# A nanobody against pyridoxal kinase

The target was pyridoxal kinase from Gammaproteobacteria, the enzyme that phosphorylates vitamin B6; the sequence used may represent only part of it. The site combined a patch of strands and loops with an adjoining helical surface.

Target sequence: MKNILAIQSHVVFGHAGNSAAEFPMRRLGANVWPLNTVQFSNHTQYGKWTGCVMPPSHLTEIVQGIADIWPVSALRRRT

Starting nanobody (VHH, 124 residues): QVQLVESGGGLVQAGGSLTLSCVASGRTDSITISGWFRQAPGKEREFVAAILFIGDVTNYADSVKGRFTISRDDAKNTVYLQMNSLKPEETAVYYCAADAYFYDGGYPYDELYWGQGTQVTVSS

Computed backbone of the complex, before any changes:
Amino acid sequence: MKNILAIQSHVVFGHAGNSAAEFPMRRLGANVWPLNTVQFSNHTQYGKWTGCVMPPSHLTEIVQGIADIWPVSALRRRT
Amino acid sequence: QVQLVESGGGLVQAGGSLTLSCVASGRTDSITISGWFRQAPGKEREFVAAILFIGDVTNYADSVKGRFTISRDDAKNTVYLQMNSLKPEETAVYYCAADAYFYDGGYPYDELYWGQGTQVTVSS
Repeated sequence: MKNILAIQSHVVFGHAGNSAAEFPMRRLGANVWPLNTVQFSNHTQYGKWTGCVMPPSHLTEIVQGIADIWPVSALRRRT
Repeated sequence: QVQLVESGGGLVQAGGSLTLSCVASGRTDSITISGWFRQAPGKEREFVAAILFIGDVTNYADSVKGRFTISRDDAKNTVYLQMNSLKPEETAVYYCAADAYFYDGGYPYDELYWGQGTQVTVSS
């Protein structure tokens, strides 16, 4: 089994980036941790969209946040 | 599916150093994060250090920051805890833990594994 940190875009309507890739990767047996670089209404090929772009520092902060919360999760599951 | 074996514990004088090792076997490619916990007699098990295998990002308990270092050697399936400037109050059984993530049969689940522990005794 592969554990994959998937750093890609996300769209709410349709299939692009993580919105397109998560299901096929999971069907092949991967454990996917999606880390979205944007949250957009739709893929940009429509020529018009809304949403936001995540700052580059946010990606590093989320990865650190995973390491920070794990002790709480591990101790809780021990009991 | 994963087995963890700690080693390197023992008796050390205050101010001394020890290196603990945790060797993983089995489905080690499923491990995403590993770490060390400790439990002194009559106390709750407490967090010491963790390492996330994606990017080797670390987290330490406040009481050990600057004195303890967690690291890993992926080729040996081994996680290390370097303990420097040890204090008598750090006498405890030290446990390795590893969290493995699986996606079997169309559903994800995780499993937490613990080693049997290694005794560290810090004398004054």

Numbering runs sequentially along each chain, without an antibody scheme. All structures and effects on binding were computational judgments of a modelled interface, not measurements. Each variant was built on the current lead, initially the starting nanobody, and compared with it.

## CDR1 and CDR3 at the strands and loops

The variant p.Ser30Thr/p.Thr32Ser was a better predicted binder and became the current lead. Binder Ser32 kept threonine's packing on target Trp33 but not on Asn3, while Thr30 only grazed Asn3. Binder Ile33, Leu52 and Ile54 gained contacts with target Trp33, Ala67 and Asn3, respectively. This closer fit may have outweighed a lost salt bridge between binder Asp110 and target Arg77.

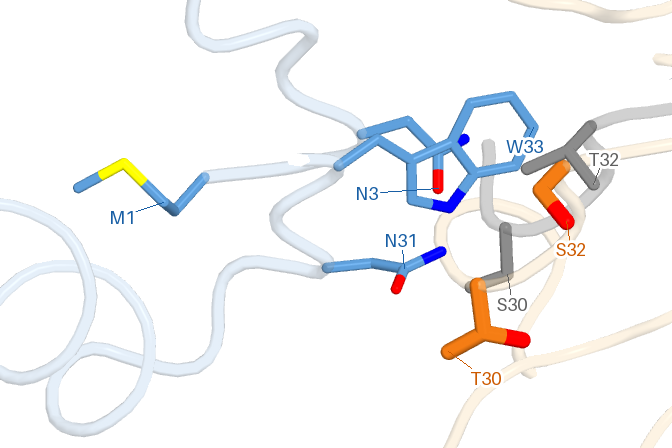
Binder p.Ser30Thr/p.Thr32Ser near target Asn3 and Trp33, with old side chains gray, new ones orange and target residues blue. Dashes in these pictures mark polar contacts in a single prediction; only those that persist from model to model count as bonds in the text.

Next, p.Ser32Gly/p.Tyr103Arg underperformed in silico. Gly32 in CDR1 hardly reached target Trp33, and Arg103 in CDR3 met target Met1 instead of packing on Arg26 and Gly29 as tyrosine had. Lost packing or a positive charge near target Arg26 could have been responsible.

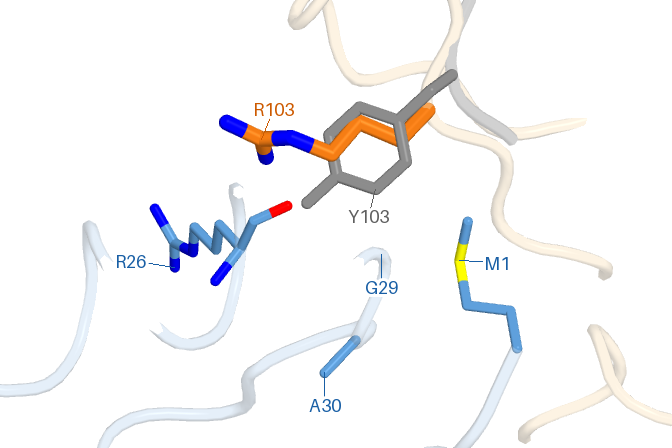
Binder p.Tyr103Arg with target Met1, Arg26 and Gly29.

The combination p.Thr30Gly/p.Tyr103Asp outperformed the current lead in silico and replaced it. Binder Gly30 made a backbone hydrogen bond to target Asn3, and binder Tyr101 gained packing on target Lys2. Asp103 only brushed target Arg26 and Gly29, so the tyrosine's packing seemed dispensable. Glycine's flexibility or an acid near Arg26 may have helped, but their effects were not separated.

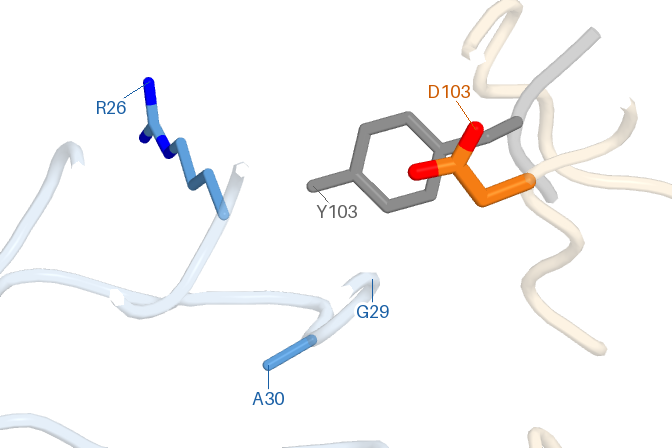
Binder p.Tyr103Asp beside target Arg26 and Gly29.

With p.Asp29Trp, the nanobody was a much poorer predicted binder. Asp29 in CDR1 had packed against target Lys2 and formed a salt bridge with it, whereas tryptophan merely skimmed Met1. Binder Gly30 also lost its hydrogen bond, and Tyr101 some packing. The small acid probably helped seat this edge of the interface.

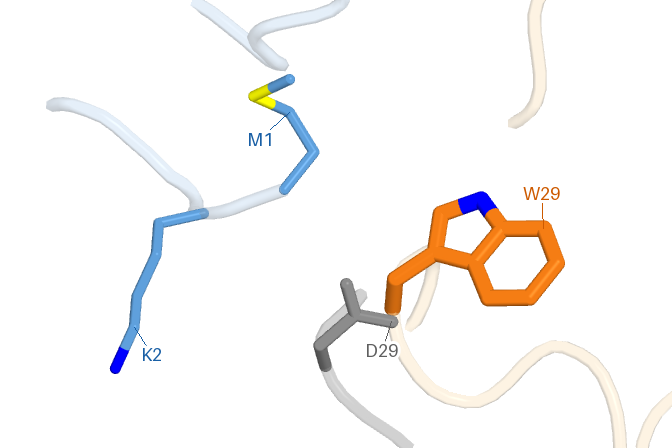
Binder p.Asp29Trp near target Met1 and Lys2.

The mutation p.Tyr101Ser gave a poorer predicted binder. The CDR3 tyrosine had lain across target Lys2, Ala30 and Asn31, while serine offered only a backbone hydrogen bond to Asn31. That bond apparently could not replace the ring's broad surface.

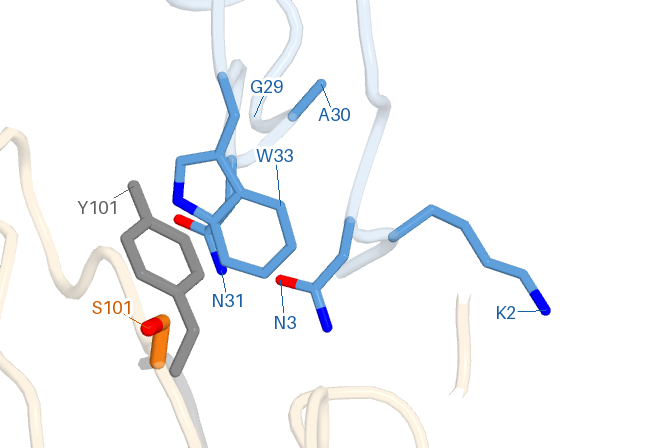
Binder p.Tyr101Ser with target Lys2, Ala30 and Asn31.

## CDR2 and the surface facing the target helix

In CDR2, p.Ile54Thr produced a better predicted binder and was carried forward as the current lead. Isoleucine had touched target Asn3, Leu5 and Trp33; threonine kept only Leu5. Binder Phe53 picked up Asn3, and binder Ile33 and Leu52 regained target Trp33 and Ala67, although Gly30 lost its hydrogen bond and Leu52 left Trp33. The smaller side chain may have let its neighbours settle more favorably.

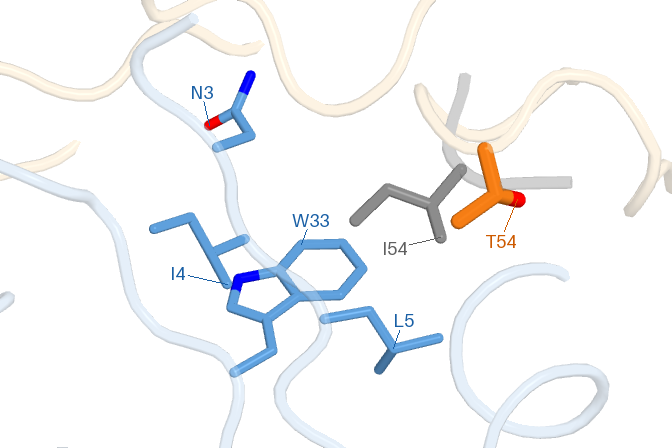
Binder p.Ile54Thr against target Asn3, Leu5 and Trp33.

The pair p.Asp29Gln/p.Thr54Tyr underperformed badly in silico. Binder Asp29 had rested on target Lys2 and Thr54 on target Leu5, but the variant could not be placed reliably on the target. Removing the charge or crowding the strand with a ring were both plausible causes.

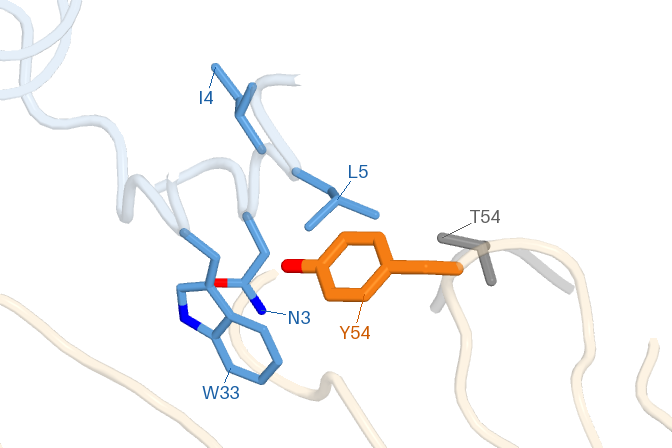
Binder p.Thr54Tyr near target Asn3, Leu5 and Trp33.

A much poorer predicted binder came from p.Ser34Met. Both side chains at this CDR1 position only grazed target Trp70, yet binder Phe53 lost its packing on target Asn3, Ile4 and Leu5. The harm seemed indirect, and the local contacts did not explain it.

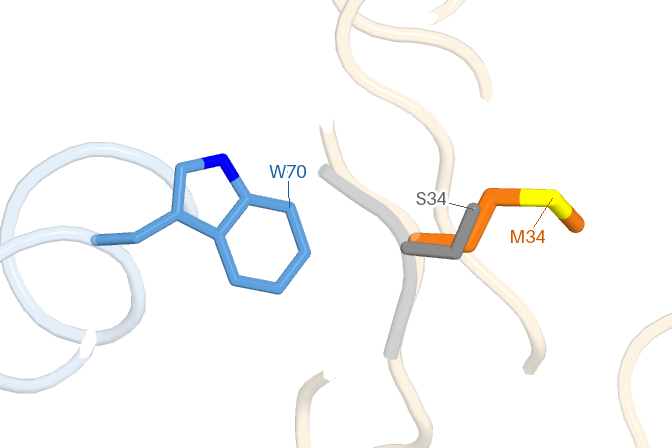
Binder p.Ser34Met beside target Trp70.

The CDR2 mutation p.Asn59Trp fell far short of the current lead in silico. Tryptophan preserved asparagine's packing and hydrogen bond to the backbone of target Ala67, and added contact with Trp70. However, binder Leu52 came away from target Ile66 and Ala67, and binder Val57 from target Gln64. The large ring probably pushed the rest of the loop off the helix.

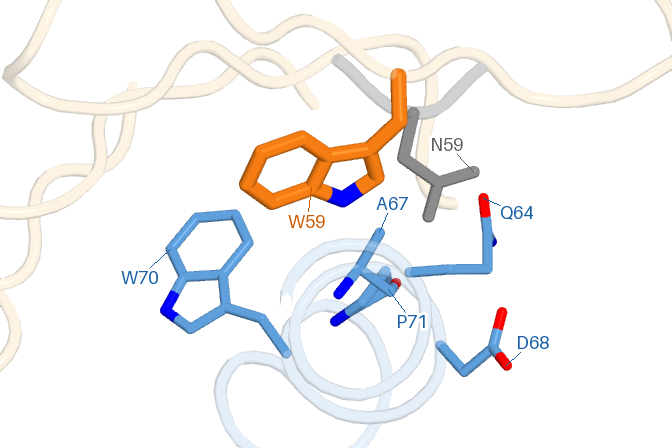
Binder p.Asn59Trp with target Gln64, Ala67 and Trp70.

Swapping isomers in p.Ile33Leu/p.Leu52Ile made a far poorer predicted binder. Binder Ile33 had spanned target Trp33 and Trp70, but leucine held no stable contact. Binder position 52 shifted from target Ile66 and Ala67 to Trp70, and binder Thr58 lost its backbone hydrogen bond to target Gln64. Size and hydrophobicity were conserved, so branching likely mattered at one or both positions.

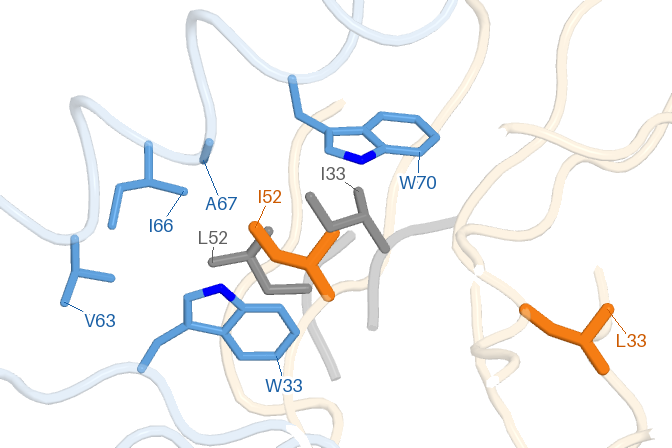
Binder p.Ile33Leu/p.Leu52Ile among target Trp33, Ile66, Ala67 and Trp70.

On its own, p.Gly35Leu underperformed by a wide margin in silico. Gly35, at the end of CDR1, had lightly touched target Trp70, and the variant yielded no trustworthy binding pose. Leucine may have filled space that the target's indole ring needed.

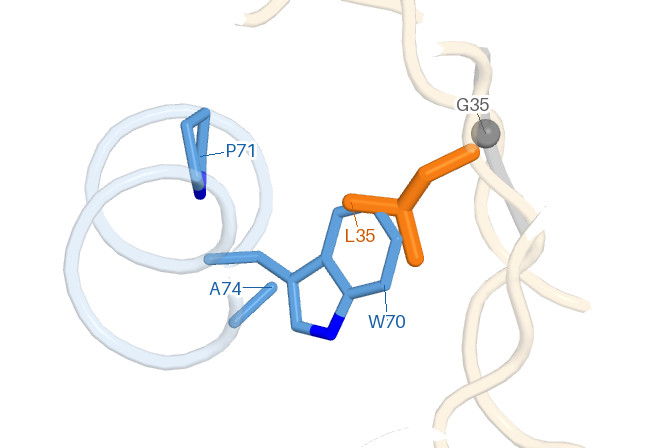
Binder p.Gly35Leu, laid onto the current lead's pose, near target Trp70, Pro71 and Ala74.

## CDR1 and its neighbours across the site

The variant p.Ile31Met/p.Tyr101Glu was a much poorer predicted binder. Binder Ile31 had made a backbone hydrogen bond to target Asn3, and Tyr101 had covered target Lys2, Ala30 and Asn31. The new complex was too uncertain to interpret. Losing the ring fitted the earlier serine result, though methionine may have contributed.

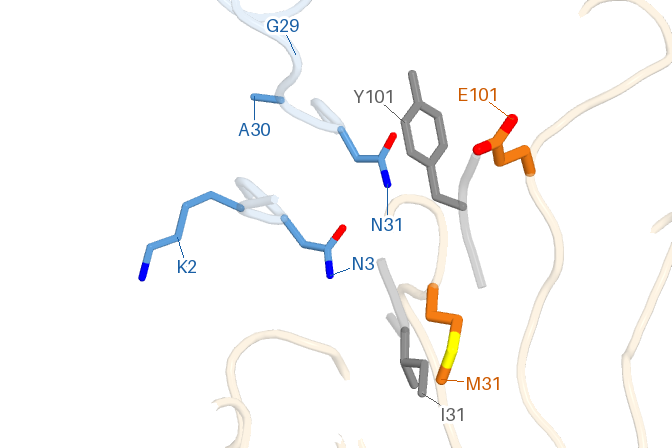
Binder p.Ile31Met/p.Tyr101Glu near target Lys2, Asn3, Ala30 and Asn31.

With p.Ser34Phe, predicted binding was essentially unchanged, and the current lead stayed. Like serine, phenylalanine made only glancing contact with target Trp70, while binder Phe37 and Ala97 lost packing on target Pro71 and Trp70, respectively. Tolerance of this ring argued against bulk alone as the explanation for methionine's result.

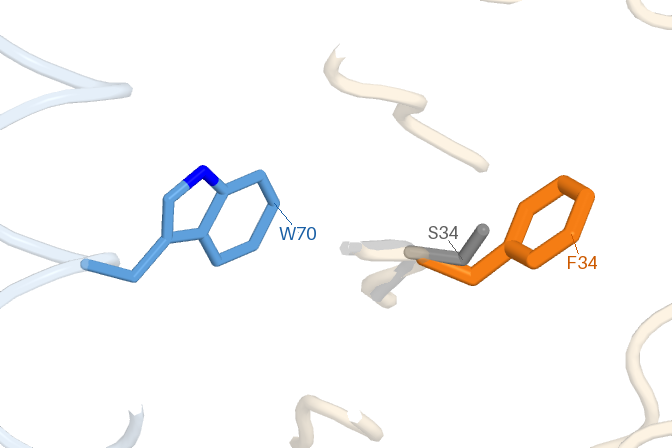
Binder p.Ser34Phe beside target Trp70.

Changing both CDR1 serines, p.Ser32Asp/p.Ser34Gly, gave a far poorer predicted binder. Binder Ser32 had packed on target Trp33 and Ser34 had skirted target Trp70; no dependable pose remained. A charge against the indole or a loosened loop might have accounted for this.

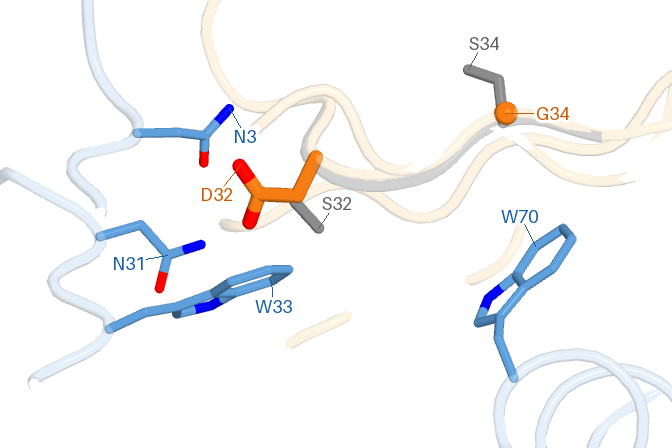
Binder p.Ser32Asp/p.Ser34Gly, overlaid on the current lead's pose, with target Trp33 and Trp70.

In silico, p.Asp29Thr/p.Tyr101Trp underperformed severely. Both original binder residues had packed on target Lys2, and the variant's placement was uncertain. Position 101 stayed aromatic, but the loss of the acid at 29 obscured whether the larger ring was acceptable.

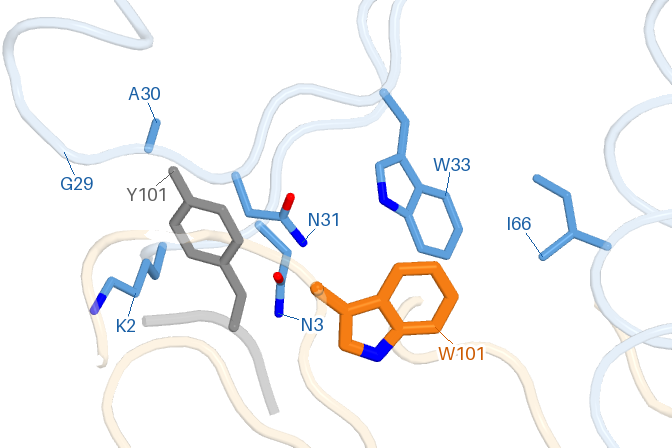
Binder p.Tyr101Trp, superposed on the current lead's pose, near target Lys2, Ala30 and Asn31.

## CDR2 and CDR3 around the target's tryptophans

The variant p.Phe53Asn/p.Asp99Leu was a much poorer predicted binder. Binder Phe53 had covered target Asn3, Ile4, Leu5 and Trp33. Binder Asp99 had packed against and hydrogen-bonded to target Trp70 while forming a salt bridge with Arg77. Either loss could have explained the lack of a credible pose.

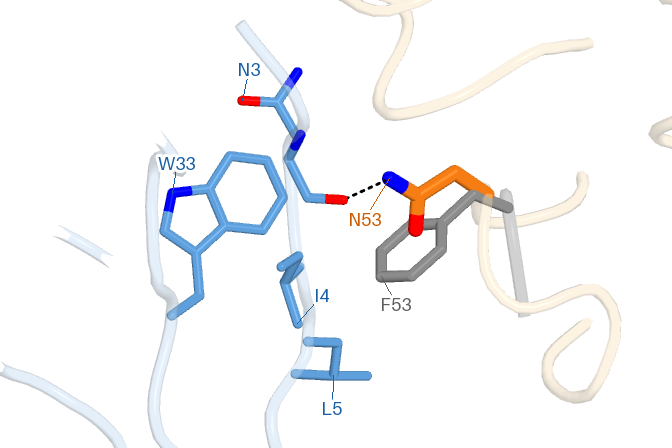
Binder p.Phe53Asn with target Asn3, Ile4, Leu5 and Trp33.

Replacing two rings in p.Phe53Gln/p.Tyr101Ser led to marked underperformance in silico. Binder Gln53 made no lasting contact with the strands that phenylalanine had covered, and Ser101 touched and hydrogen-bonded only target Asn31. Serine alone had cost less in an earlier lead, suggesting that losing Phe53 added to the damage.

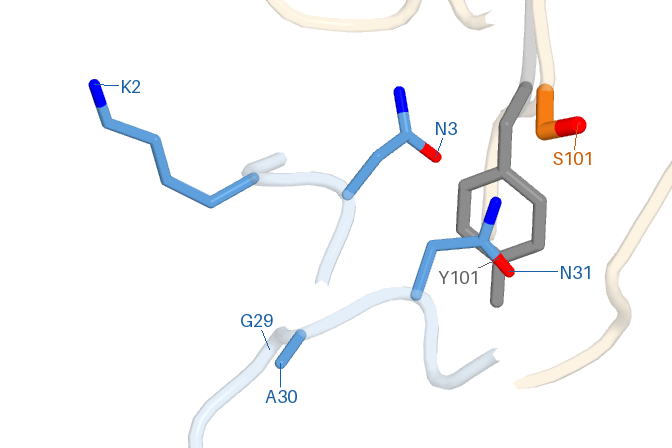
Binder p.Tyr101Ser near target Lys2, Ala30 and Asn31.

For p.Ala50Ser/p.Asp99Ile, the result was a far poorer predicted binder. Both binder positions had packed on target Trp70, and the variant could not be confidently positioned. Isoleucine could supply neither of aspartate's polar bonds, and serine put a hydroxyl at a nonpolar contact, so either may have hurt.

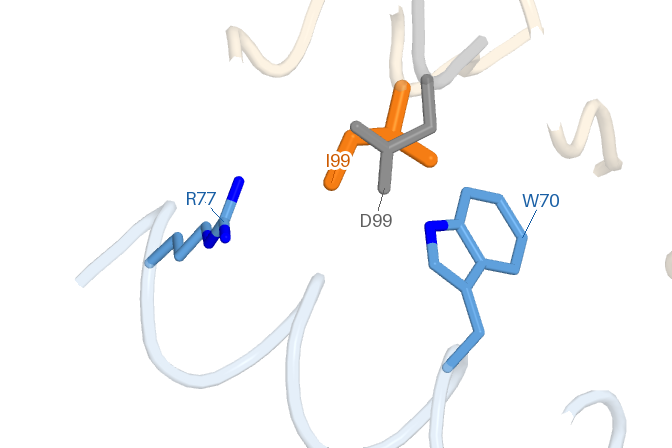
Binder p.Asp99Ile beside target Trp70 and Arg77.

The pair p.Thr58Ile/p.Asp99Lys greatly underperformed in silico. Binder Ile58 retained the backbone hydrogen bond to target Gln64. Lys99 still packed on target Trp70 but lost the hydrogen bond to it and the salt bridge with Arg77, and binder Ile33 left target Trp33. Charge reversal beside Arg77 was the likelier cause, though it was not tested alone.

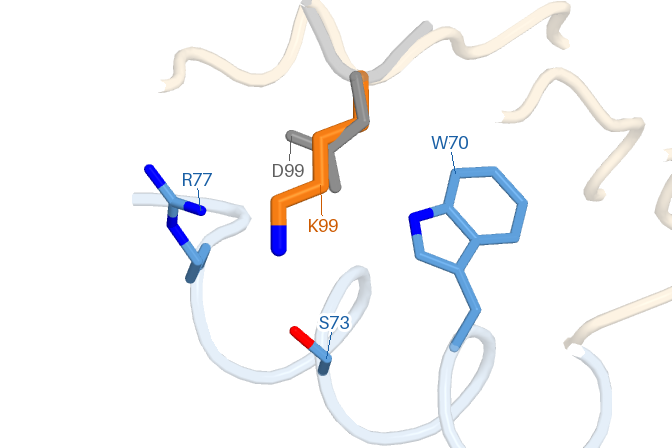
Binder p.Asp99Lys with target Trp70 and Arg77.

## The interface as a whole

The best design carried p.Ser30Gly/p.Thr32Ser/p.Ile54Thr/p.Tyr103Asp. It was a far better predicted binder than the starting nanobody, with a confidently modelled interface.

Final sequence: QVQLVESGGGLVQAGGSLTLSCVASGRTDGISISGWFRQAPGKEREFVAAILFTGDVTNYADSVKGRFTISRDDAKNTVYLQMNSLKPEETAVYYCAADAYFDDGGYPYDELYWGQGTQVTVSS

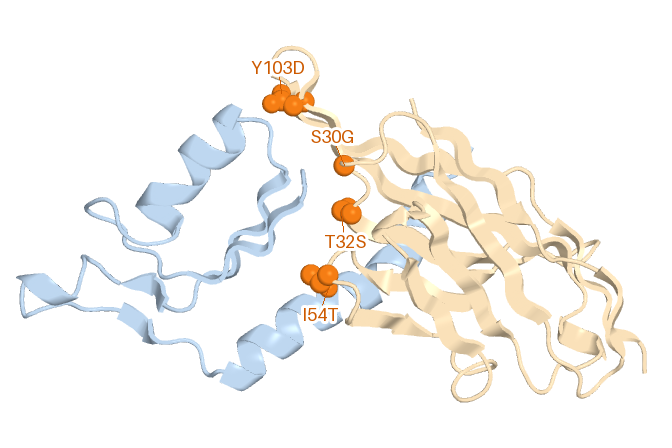
The final complex, with the target pale blue, the binder pale orange and side chains differing from the start as orange spheres.

The predictions favored a close, largely nonpolar fit around target Trp70, supplied by binder Ile33, Phe37, Ala50 and Ala97, with glycine left at 35. Binder Asp99 added bonds to target Trp70 and Arg77; every replacement fared much worse, though always alongside another mutation. Along the helix, the favored arrangement had binder Leu52 on target Ile66 and Ala67, and a compact Asn59 beside it. Framework Phe37, Arg45, Phe47 and Trp114 covered the stretch from target Pro71 to Arg78 but were never varied.

Over the strands and loops, the predictions favored aromatic binder residues Phe53 and Tyr101, an aspartate at 29 facing target Lys2, and small residues at binder positions 30, 32 and 54. Binder Asp103 was part of a gain near target Arg26, without proof of its own contribution.

They disfavored large side chains at binder positions 29, 35 and 59, methionine at 34, and swapping the isomers at 33 and 52 together. Variants that traded either aromatic ring for a polar residue, or put positive charge at 99 or 103, were also poorer predicted binders.